Student: The target is a PAS domain-containing protein from an Anaerolineae bacterium: MTHKADLLTSFFDNADAVMYMKDGQGHFIMVNRRAAELAGLSQEELVGKTSYDLVPKDEADRVSAVDQKVRETRAPLNFKDKLTLPSGEVTLLDHKFPVSIDGYPNAIGGIAIVISE

The starting design is a 63-residue minibinder: MRRLTRDDLKTMIRAFEAILRYLERERDGGPSDGLDARVERYRDYLRVLRAFEAAAERERRAA

Here is the predicted structure of the unmutated complex.
Amino acid sequence: MTHKADLLTSFFDNADAVMYMKDGQGHFIMVNRRAAELAGLSQEELVGKTSYDLVPKDEADRVSAVDQKVRETRAPLNFKDKLTLPSGEVTLLDHKFPVSIDGYPNAIGGIAIVISE
Amino acid sequence: MRRLTRDDLKTMIRAFEAILRYLERERDGGPSDGLDARVERYRDYLRVLRAFEAAAERERRAA
Repeated sequence: MTHKADLLTSFFDNADAVMYMKDGQGHFIMVNRRAAELAGLSQEELVGKTSYDLVPKDEADRVSAVDQKVRETRAPLNFKDKLTLPSGEVTLLDHKFPVSIDGYPNAIGGIAIVISE
Repeated sequence: MRRLTRDDLKTMIRAFEAILRYLERERDGGPSDGLDARVERYRDYLRVLRAFEAAAERERRAA
């Protein structure tokens, strides 16, 4: 039912959690409003970027390593990290998980909350 | 934008459950401004997501 799908999309964009999906190479393919706010970008601008566009290389390397672990294990995990985002330094609790999306092998998703600013 | 599937709902529910457990532990560790409201907000998120999942499951079985 398309109405249910529309309501879920609205929930995705209006929740105060950061929500995203990345392709197998780490490009954001879907992000919610909260994710864009933290990145200091519009949702349209954030799609296509990677962590290397948003945080210092050592932080992006950690994020990429955790993302790769999710891809390799095909299992969710929790990851807490302090990141230097354009909006400032934040500590995130990020629940990362594999997703199945036609046309996007090895895609992952994540739902994160800010636990310290 | 890709439509969210029923499997996506299950994955979101598990993720919000993990987040809620973290928030509940932080609240139980002492008084904190806004933690009670945040816990209730994430409980509400889960209630909504579980209602969607239950409705989707009912439709699948009826088909």

Where do they meet?

Tutor: The binder's first helix lies across target strands bearing His95, Phe97, Ile111 and Ile113. Its second helix meets the target's Lys4, Leu7, Leu8, Phe11 and loop residue Asp16, while its opening loop reaches target Met30 and Ile101. Every structure and effect here is computed, and none is measured.

Student: Each step starts from the baseline, the best design so far. Which way does R2P+R60E shift affinity?

Tutor: Upward, by prediction, so this becomes the baseline. In the opening loop, Arg2 touches target Ile101 and hydrogen-bonds to the Ser100 backbone; Pro2 instead rests on target Met30. Proline may stiffen the loop and suit that nonpolar patch. Position 60 in the second helix has no steady contact either way, but could share the credit.

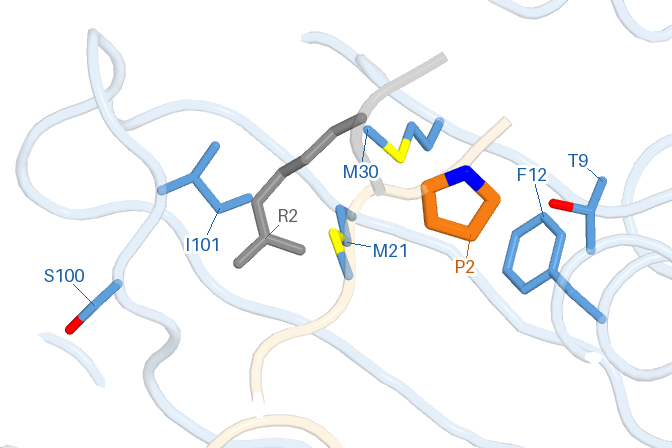
R2P near target Met30, Ser100 and Ile101, with the old side chain gray, the new one orange and target residues blue. Only one of the repeated predictions is pictured each time, with dashes for its possible hydrogen bonds; the text follows the consensus of the predictions, so the two can differ.

Student: Does the A18D variant gain or lose affinity?

Tutor: It is predicted to gain greatly, and becomes the baseline. Ala18, in the first helix, only grazes target Asn78 and His95. Asp18 packs against His95 and hydrogen-bonds to it, so a carboxylate apparently suits that polar ring. Binder Asp8 also picks up target Val99 and the Ser100 backbone.

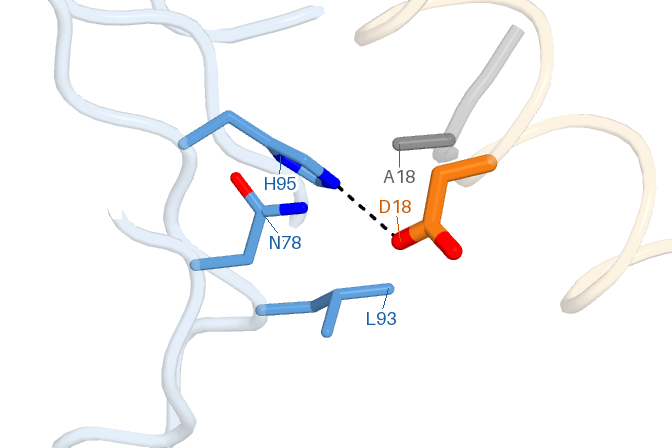
A18D beside target Asn78, Leu93 and His95.

Student: Would R3K improve, impair or maintain binding?

Tutor: It likely maintains predicted binding, and the baseline stays. Both positive side chains merely brush target Ser100 from the opening loop.

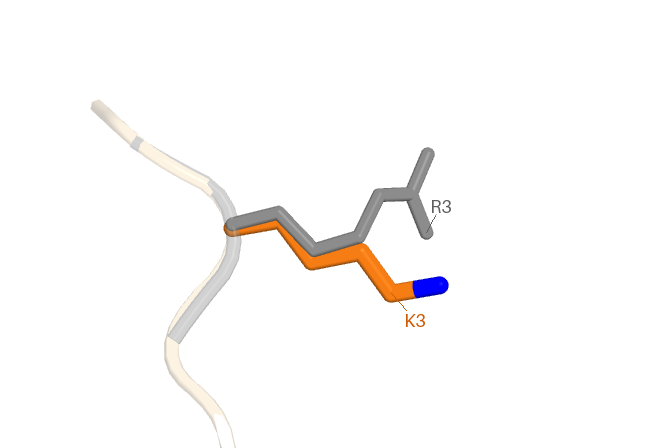
R3K, with no target residue close enough to draw.

Student: Quick check on A15V+F16W+Y22F+R38A: gain, loss or wash?

Tutor: A large predicted loss, with no reliable pose. In the baseline, Ala15 fits against target His95 and Ile111; Phe16 against target Phe11, Ala17, Met19 and Ile111; and Tyr22 against target Leu93, Ile113 and Ile115. Arg38 forms a salt bridge with target Asp16. Crowding or the missing charge could be responsible, but no substitution is isolated.

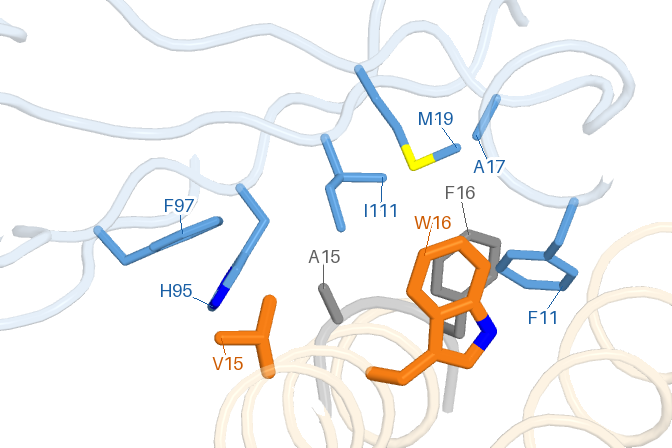
F16W and A15V among target Phe11, Met19, His95 and Ile111.

Student: Predict the direction for R38V+F52V.

Tutor: Sharply downward in the model, again without a trustworthy pose. Both sit in the second helix. Valine can neither pair with target Asp16 as Arg38 does nor offer the broad ring that Phe52 lays on target Leu7 and Leu8. Either could matter.

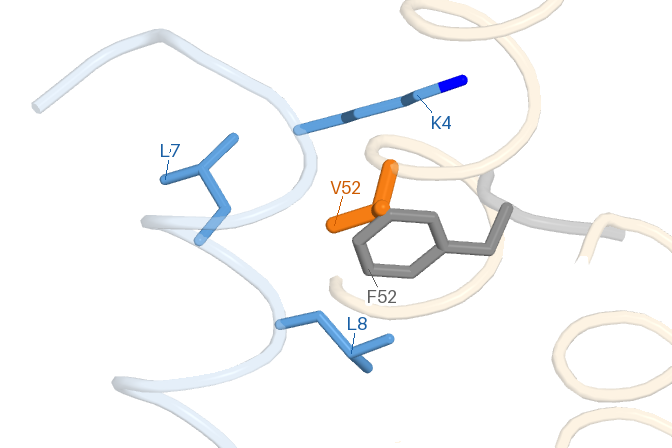
F52V near target Lys4, Leu7 and Leu8.

Student: Is affinity gained or lost with M1S+L49F?

Tutor: Much is predicted to be lost. Met1 nestles against target Leu8, Thr9, Phe12 and Met30, whereas Ser1 holds nothing steadily. In the second helix, Phe49 keeps the leucine's contact with target Phe11 and adds Leu8. Losing a hydrophobic anchor is a plausible cause, though the larger ring may also disturb the fit.

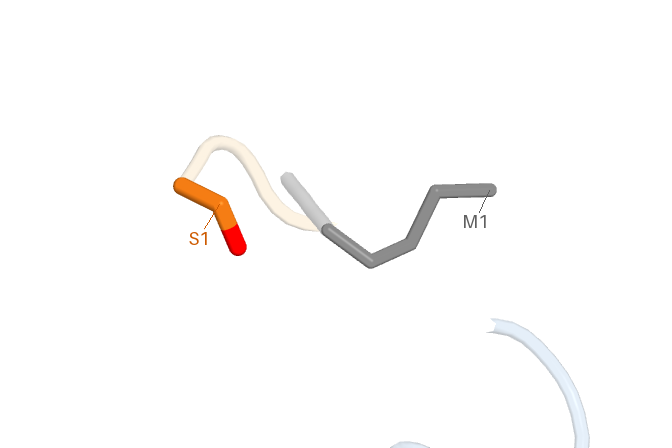
M1S, with the old binder laid onto the new pose and no target residue close enough to draw.

Student: Estimate what A51G does to binding.

Tutor: Predicted binding holds about level, so the baseline stands. Neither residue at this second-helix position has a lasting contact with the target.

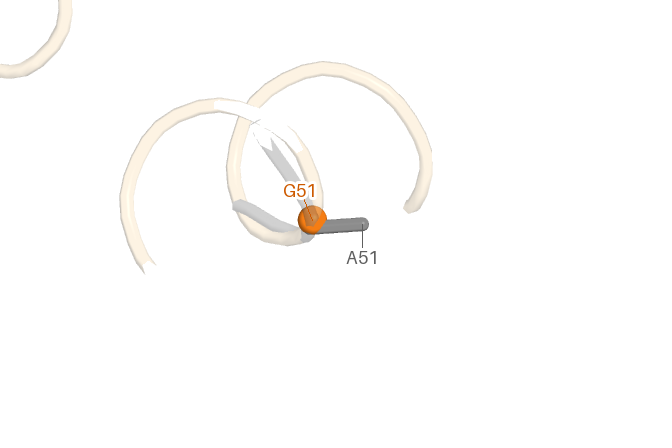
A51G, with no target residue within drawing range.

Student: T5V: gain, loss or wash?

Tutor: A large computed loss. Both side chains only skim target Ser100, so the contacts don't explain it. Thr5 comes just before the first helix, and its hydroxyl might cap that helix as valine cannot, but this is conjecture.

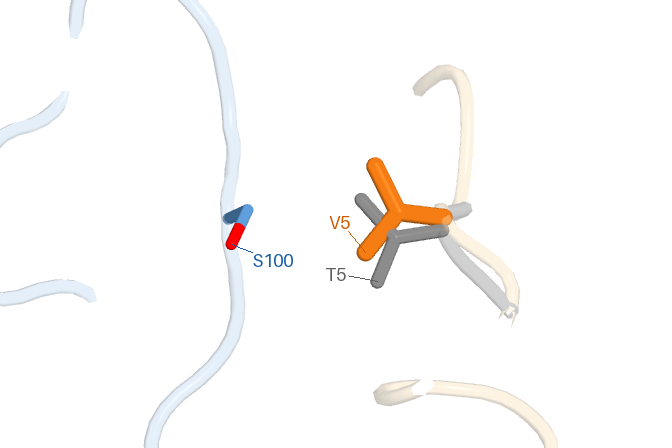
T5V beside target Ser100.

Student: Where does D8H+A55V move affinity?

Tutor: Downward, the prediction says. His8, in the first helix, keeps the aspartate's contacts with target Val99 and the Ser100 backbone. Val55, in the second, presses on target Lys4, which alanine hardly reaches. Elsewhere, binder Met1, Met12 and Tyr22 slip off target Leu8, Phe97 and Ile113 respectively, which may outweigh the added packing.

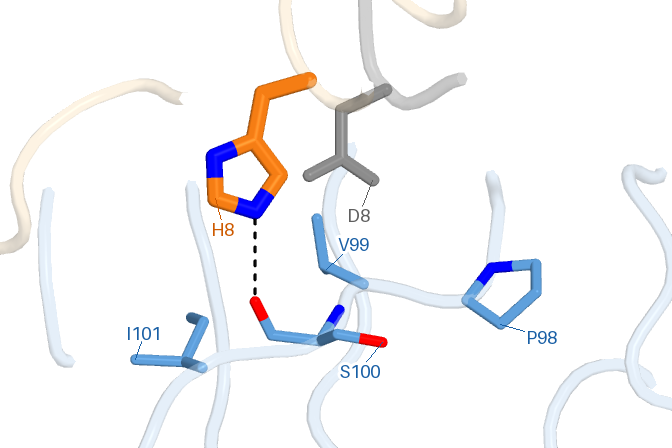
D8H near target Pro98, Val99, Ser100 and Ile101.

Student: Does Y42L+Y45F gain or lose affinity?

Tutor: It loses heavily in the prediction. From the second helix, Tyr42 hydrogen-bonds to target Asp16 and the Ala17 backbone, and Tyr45 to the Asp16 backbone. Leu42 scarcely reaches Asp16, and Phe45 still packs on target Phe11 and Ala15 but has no hydroxyl. This loop seems to want hydrogen-bonding partners, though the two effects can't be separated.

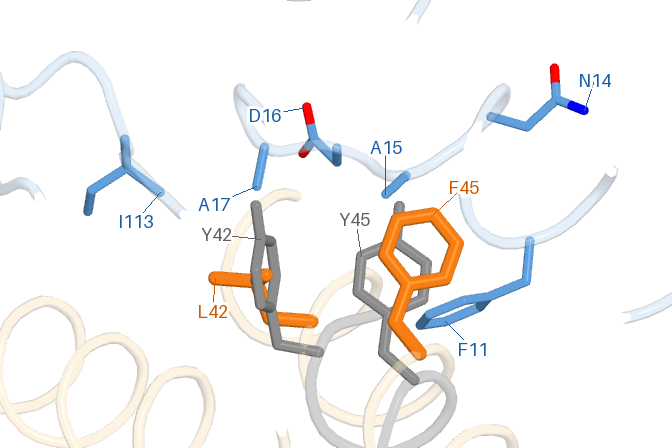
Y45F and Y42L around target Phe11, Ala15, Asp16 and Ala17.

Student: Should V48I improve, impair or maintain binding?

Tutor: It is expected to maintain it, and isn't carried forward. Both branched side chains lean from the second helix onto target Phe11, so the extra carbon seems to add little.

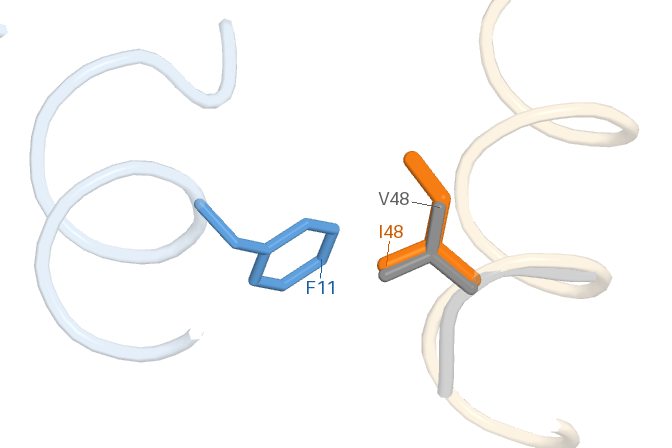
V48I next to target Phe11.

Student: And P2M+A15L: gain, loss or wash?

Tutor: A steep predicted loss, with no dependable pose. In the baseline, Pro2 touches target Met21 and Ile101, and Ala15 sits against target His95 and Ile111. Leucine may be too big for that space, or methionine may loosen the loop.

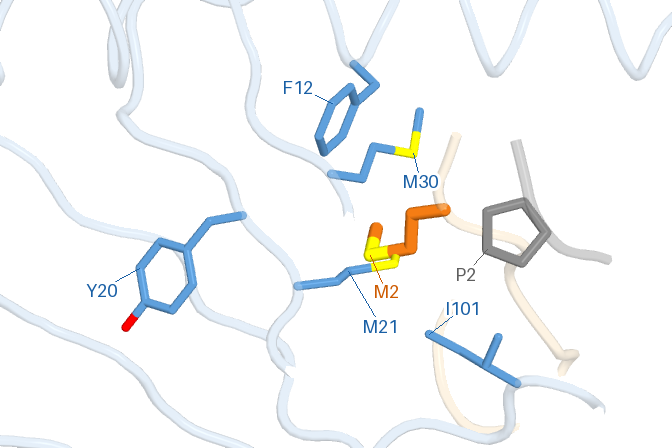
P2M near target Met21, Met30 and Ile101, with the variant laid onto the earlier design's pose.

Student: In which direction does P2R+E26A shift affinity?

Tutor: Far downward, as modelled. The restored Arg2 only grazes target Ser100 and Ile101, giving up proline's packing, and binder Asp8 lets go of target Val99 and Ser100. Position 26 in the first helix has no steady contact either way. This fits a preference for Pro2 without isolating it.

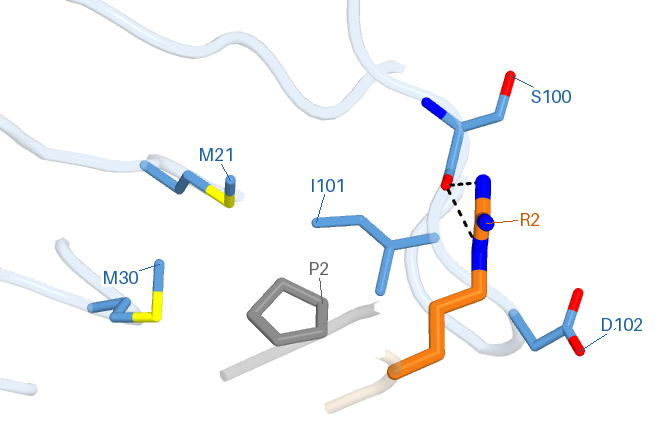
P2R near target Met21, Ser100 and Ile101.

Student: Tell me whether D8A+L9F+K10S+T11Y gains or loses affinity.

Tutor: It gains predicted affinity and becomes the baseline. All sit in the first helix. Tyr11 keeps threonine's contact with target Phe97 and adds Pro76 and Pro98, while Phe9 reaches target Leu8, which the baseline's leucine doesn't hold. Ala8 gives up the hydrogen bond to target Ser100, and position 10 stays out of contact. Aromatic packing on nonpolar surfaces may explain the gain, but the credit belongs to the group.

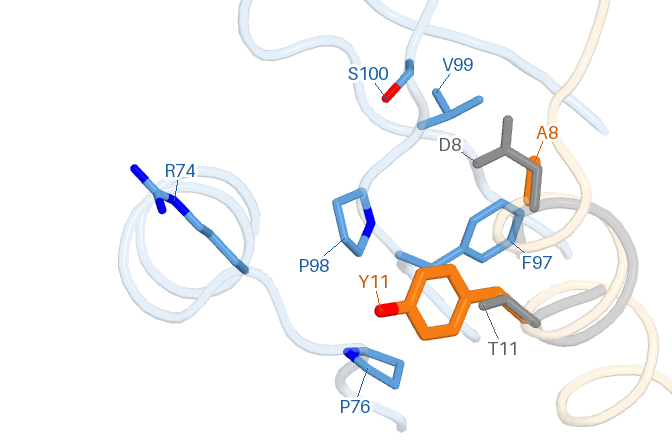
T11Y and D8A near target Pro76, Phe97, Pro98, Val99 and Ser100.

Student: Estimate the effect of Y42R on binding.

Tutor: It likely impairs it, by prediction. Arg42 forms a salt bridge with target Asp16 and hydrogen-bonds to its backbone, but tyrosine's bond to the target Ala17 backbone disappears. Binder Arg38 also loses its own bridge to Asp16, and binder Phe16 leaves target Phe11. The new charge may simply compete for an aspartate that already has partners.

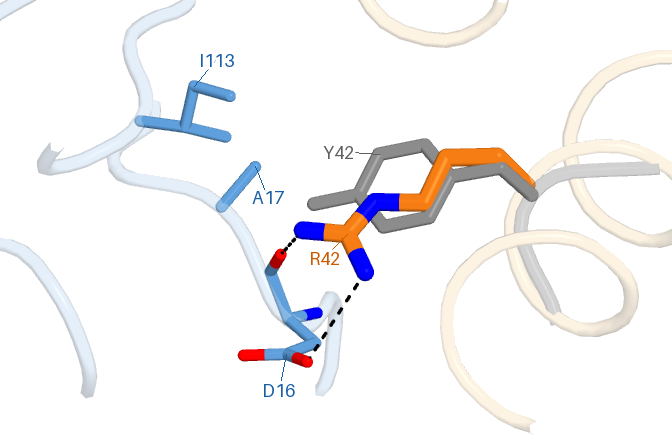
Y42R beside target Asp16, Ala17 and Ile113.

Student: Quick check on T5H+A15H+Y22W+R38N?

Tutor: A large predicted loss, with no credible pose. It replaces the possible helix cap at Thr5, enlarges Ala15 opposite target His95 and Ile111, enlarges Tyr22 opposite target Leu93, Ile113 and Ile115, and removes the charge facing target Asp16. Any of these could contribute.

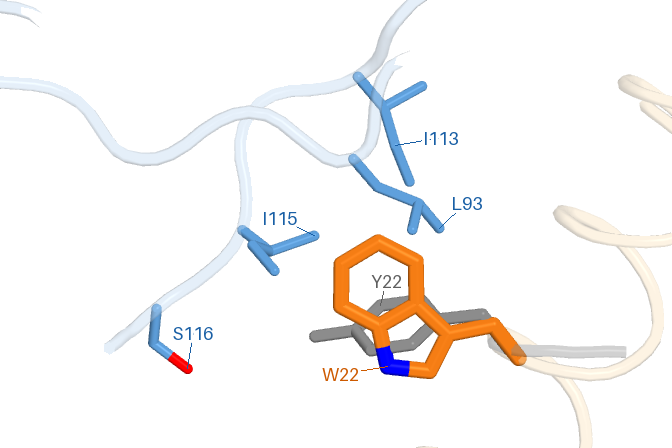
Y22W near target Leu93, Ile113 and Ile115, with the variant laid onto the earlier design's pose.

Student: Which way does affinity go with P2V+R3Y+Y11W+F16L?

Tutor: Well down, in the prediction. Val2 keeps proline's contacts and adds target Met21, Tyr3 still just brushes target Ser100, and Trp11 has the same partners as tyrosine. Leu16, however, retains only target Ile111, abandoning Phe11, Ala17 and Met19. An underfilled hydrophobic patch is my suspect, though binder Met1 and Leu4 also leave target Leu8.

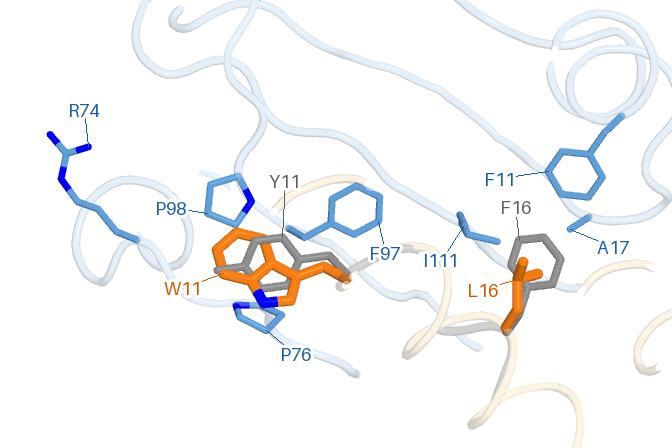
Y11W and F16L among target Phe11, Ala17, Pro76, Phe97, Pro98 and Ile111.

Student: Does L4P+M12V+Y42W+E59Q gain or lose affinity?

Tutor: It is predicted to lose a great deal. Pro4 gives up the leucine's packing on target Leu8 and Met21, and Gln59, late in the second helix, loses the salt bridge to target Lys4. Val12 still touches target Phe97 and Ile111. Trp42 keeps a hydrogen bond to target Asp16 and packs more widely, but lacks the bond to the Ala17 backbone. The damage may be cumulative.

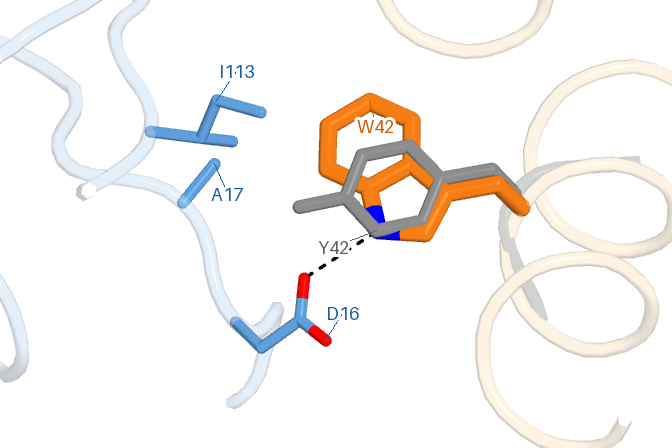
Y42W beside target Asp16, Ala17 and Ile113.

Student: Which design is best overall?

Tutor: The one carrying R2P+D8A+L9F+K10S+T11Y+A18D+R60E, which has a confidently modelled interface and is predicted to bind far better than the start: MPRLTRDAFSYMIRAFEDILRYLERERDGGPSDGLDARVERYRDYLRVLRAFEAAAEREERAA

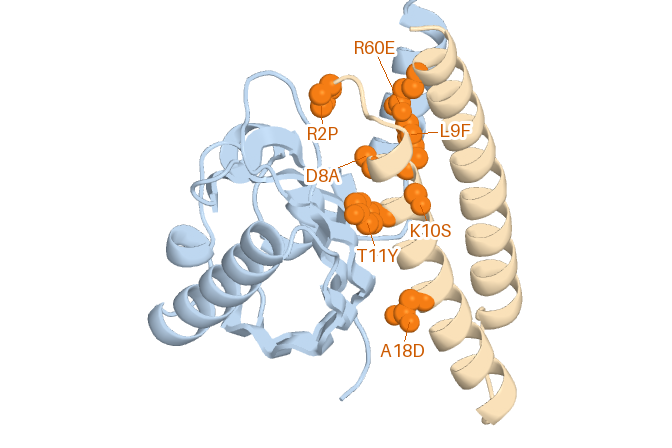
The final complex, with the target pale blue, the binder pale orange and side chains that differ from the start as orange spheres.

Student: So what does this target want from a binder?

Tutor: The predictions favor broad hydrophobic packing with well-placed polar partners. The clearest single lesson is an aspartate at binder position 18, facing target His95. Target Asp16 and its loop are best served by binder Arg38 and Arg41 for charge, with Tyr42 and Tyr45 for hydrogen bonds.

The packing evidence comes mostly from combined substitutions, so it is less certain. It favors Met1, Pro2 and Leu4 on the nonpolar patch around target Leu8, Met21 and Met30, and a small residue at binder position 15. It also favors aromatic rings at binder positions 9, 11, 16, 22 and 52, facing target Leu8, Phe97, Met19, Ile115 and Leu7 respectively, and Glu59 opposite target Lys4.

Avoid arginine at binder position 42 and valine at 5, each unfavorable alone. Be wary of enlarging Ala15, shrinking Met1, Phe16 or Phe52, or stripping the polar groups around target Asp16. The modest swaps at binder positions 3, 48 and 51 make little predicted difference.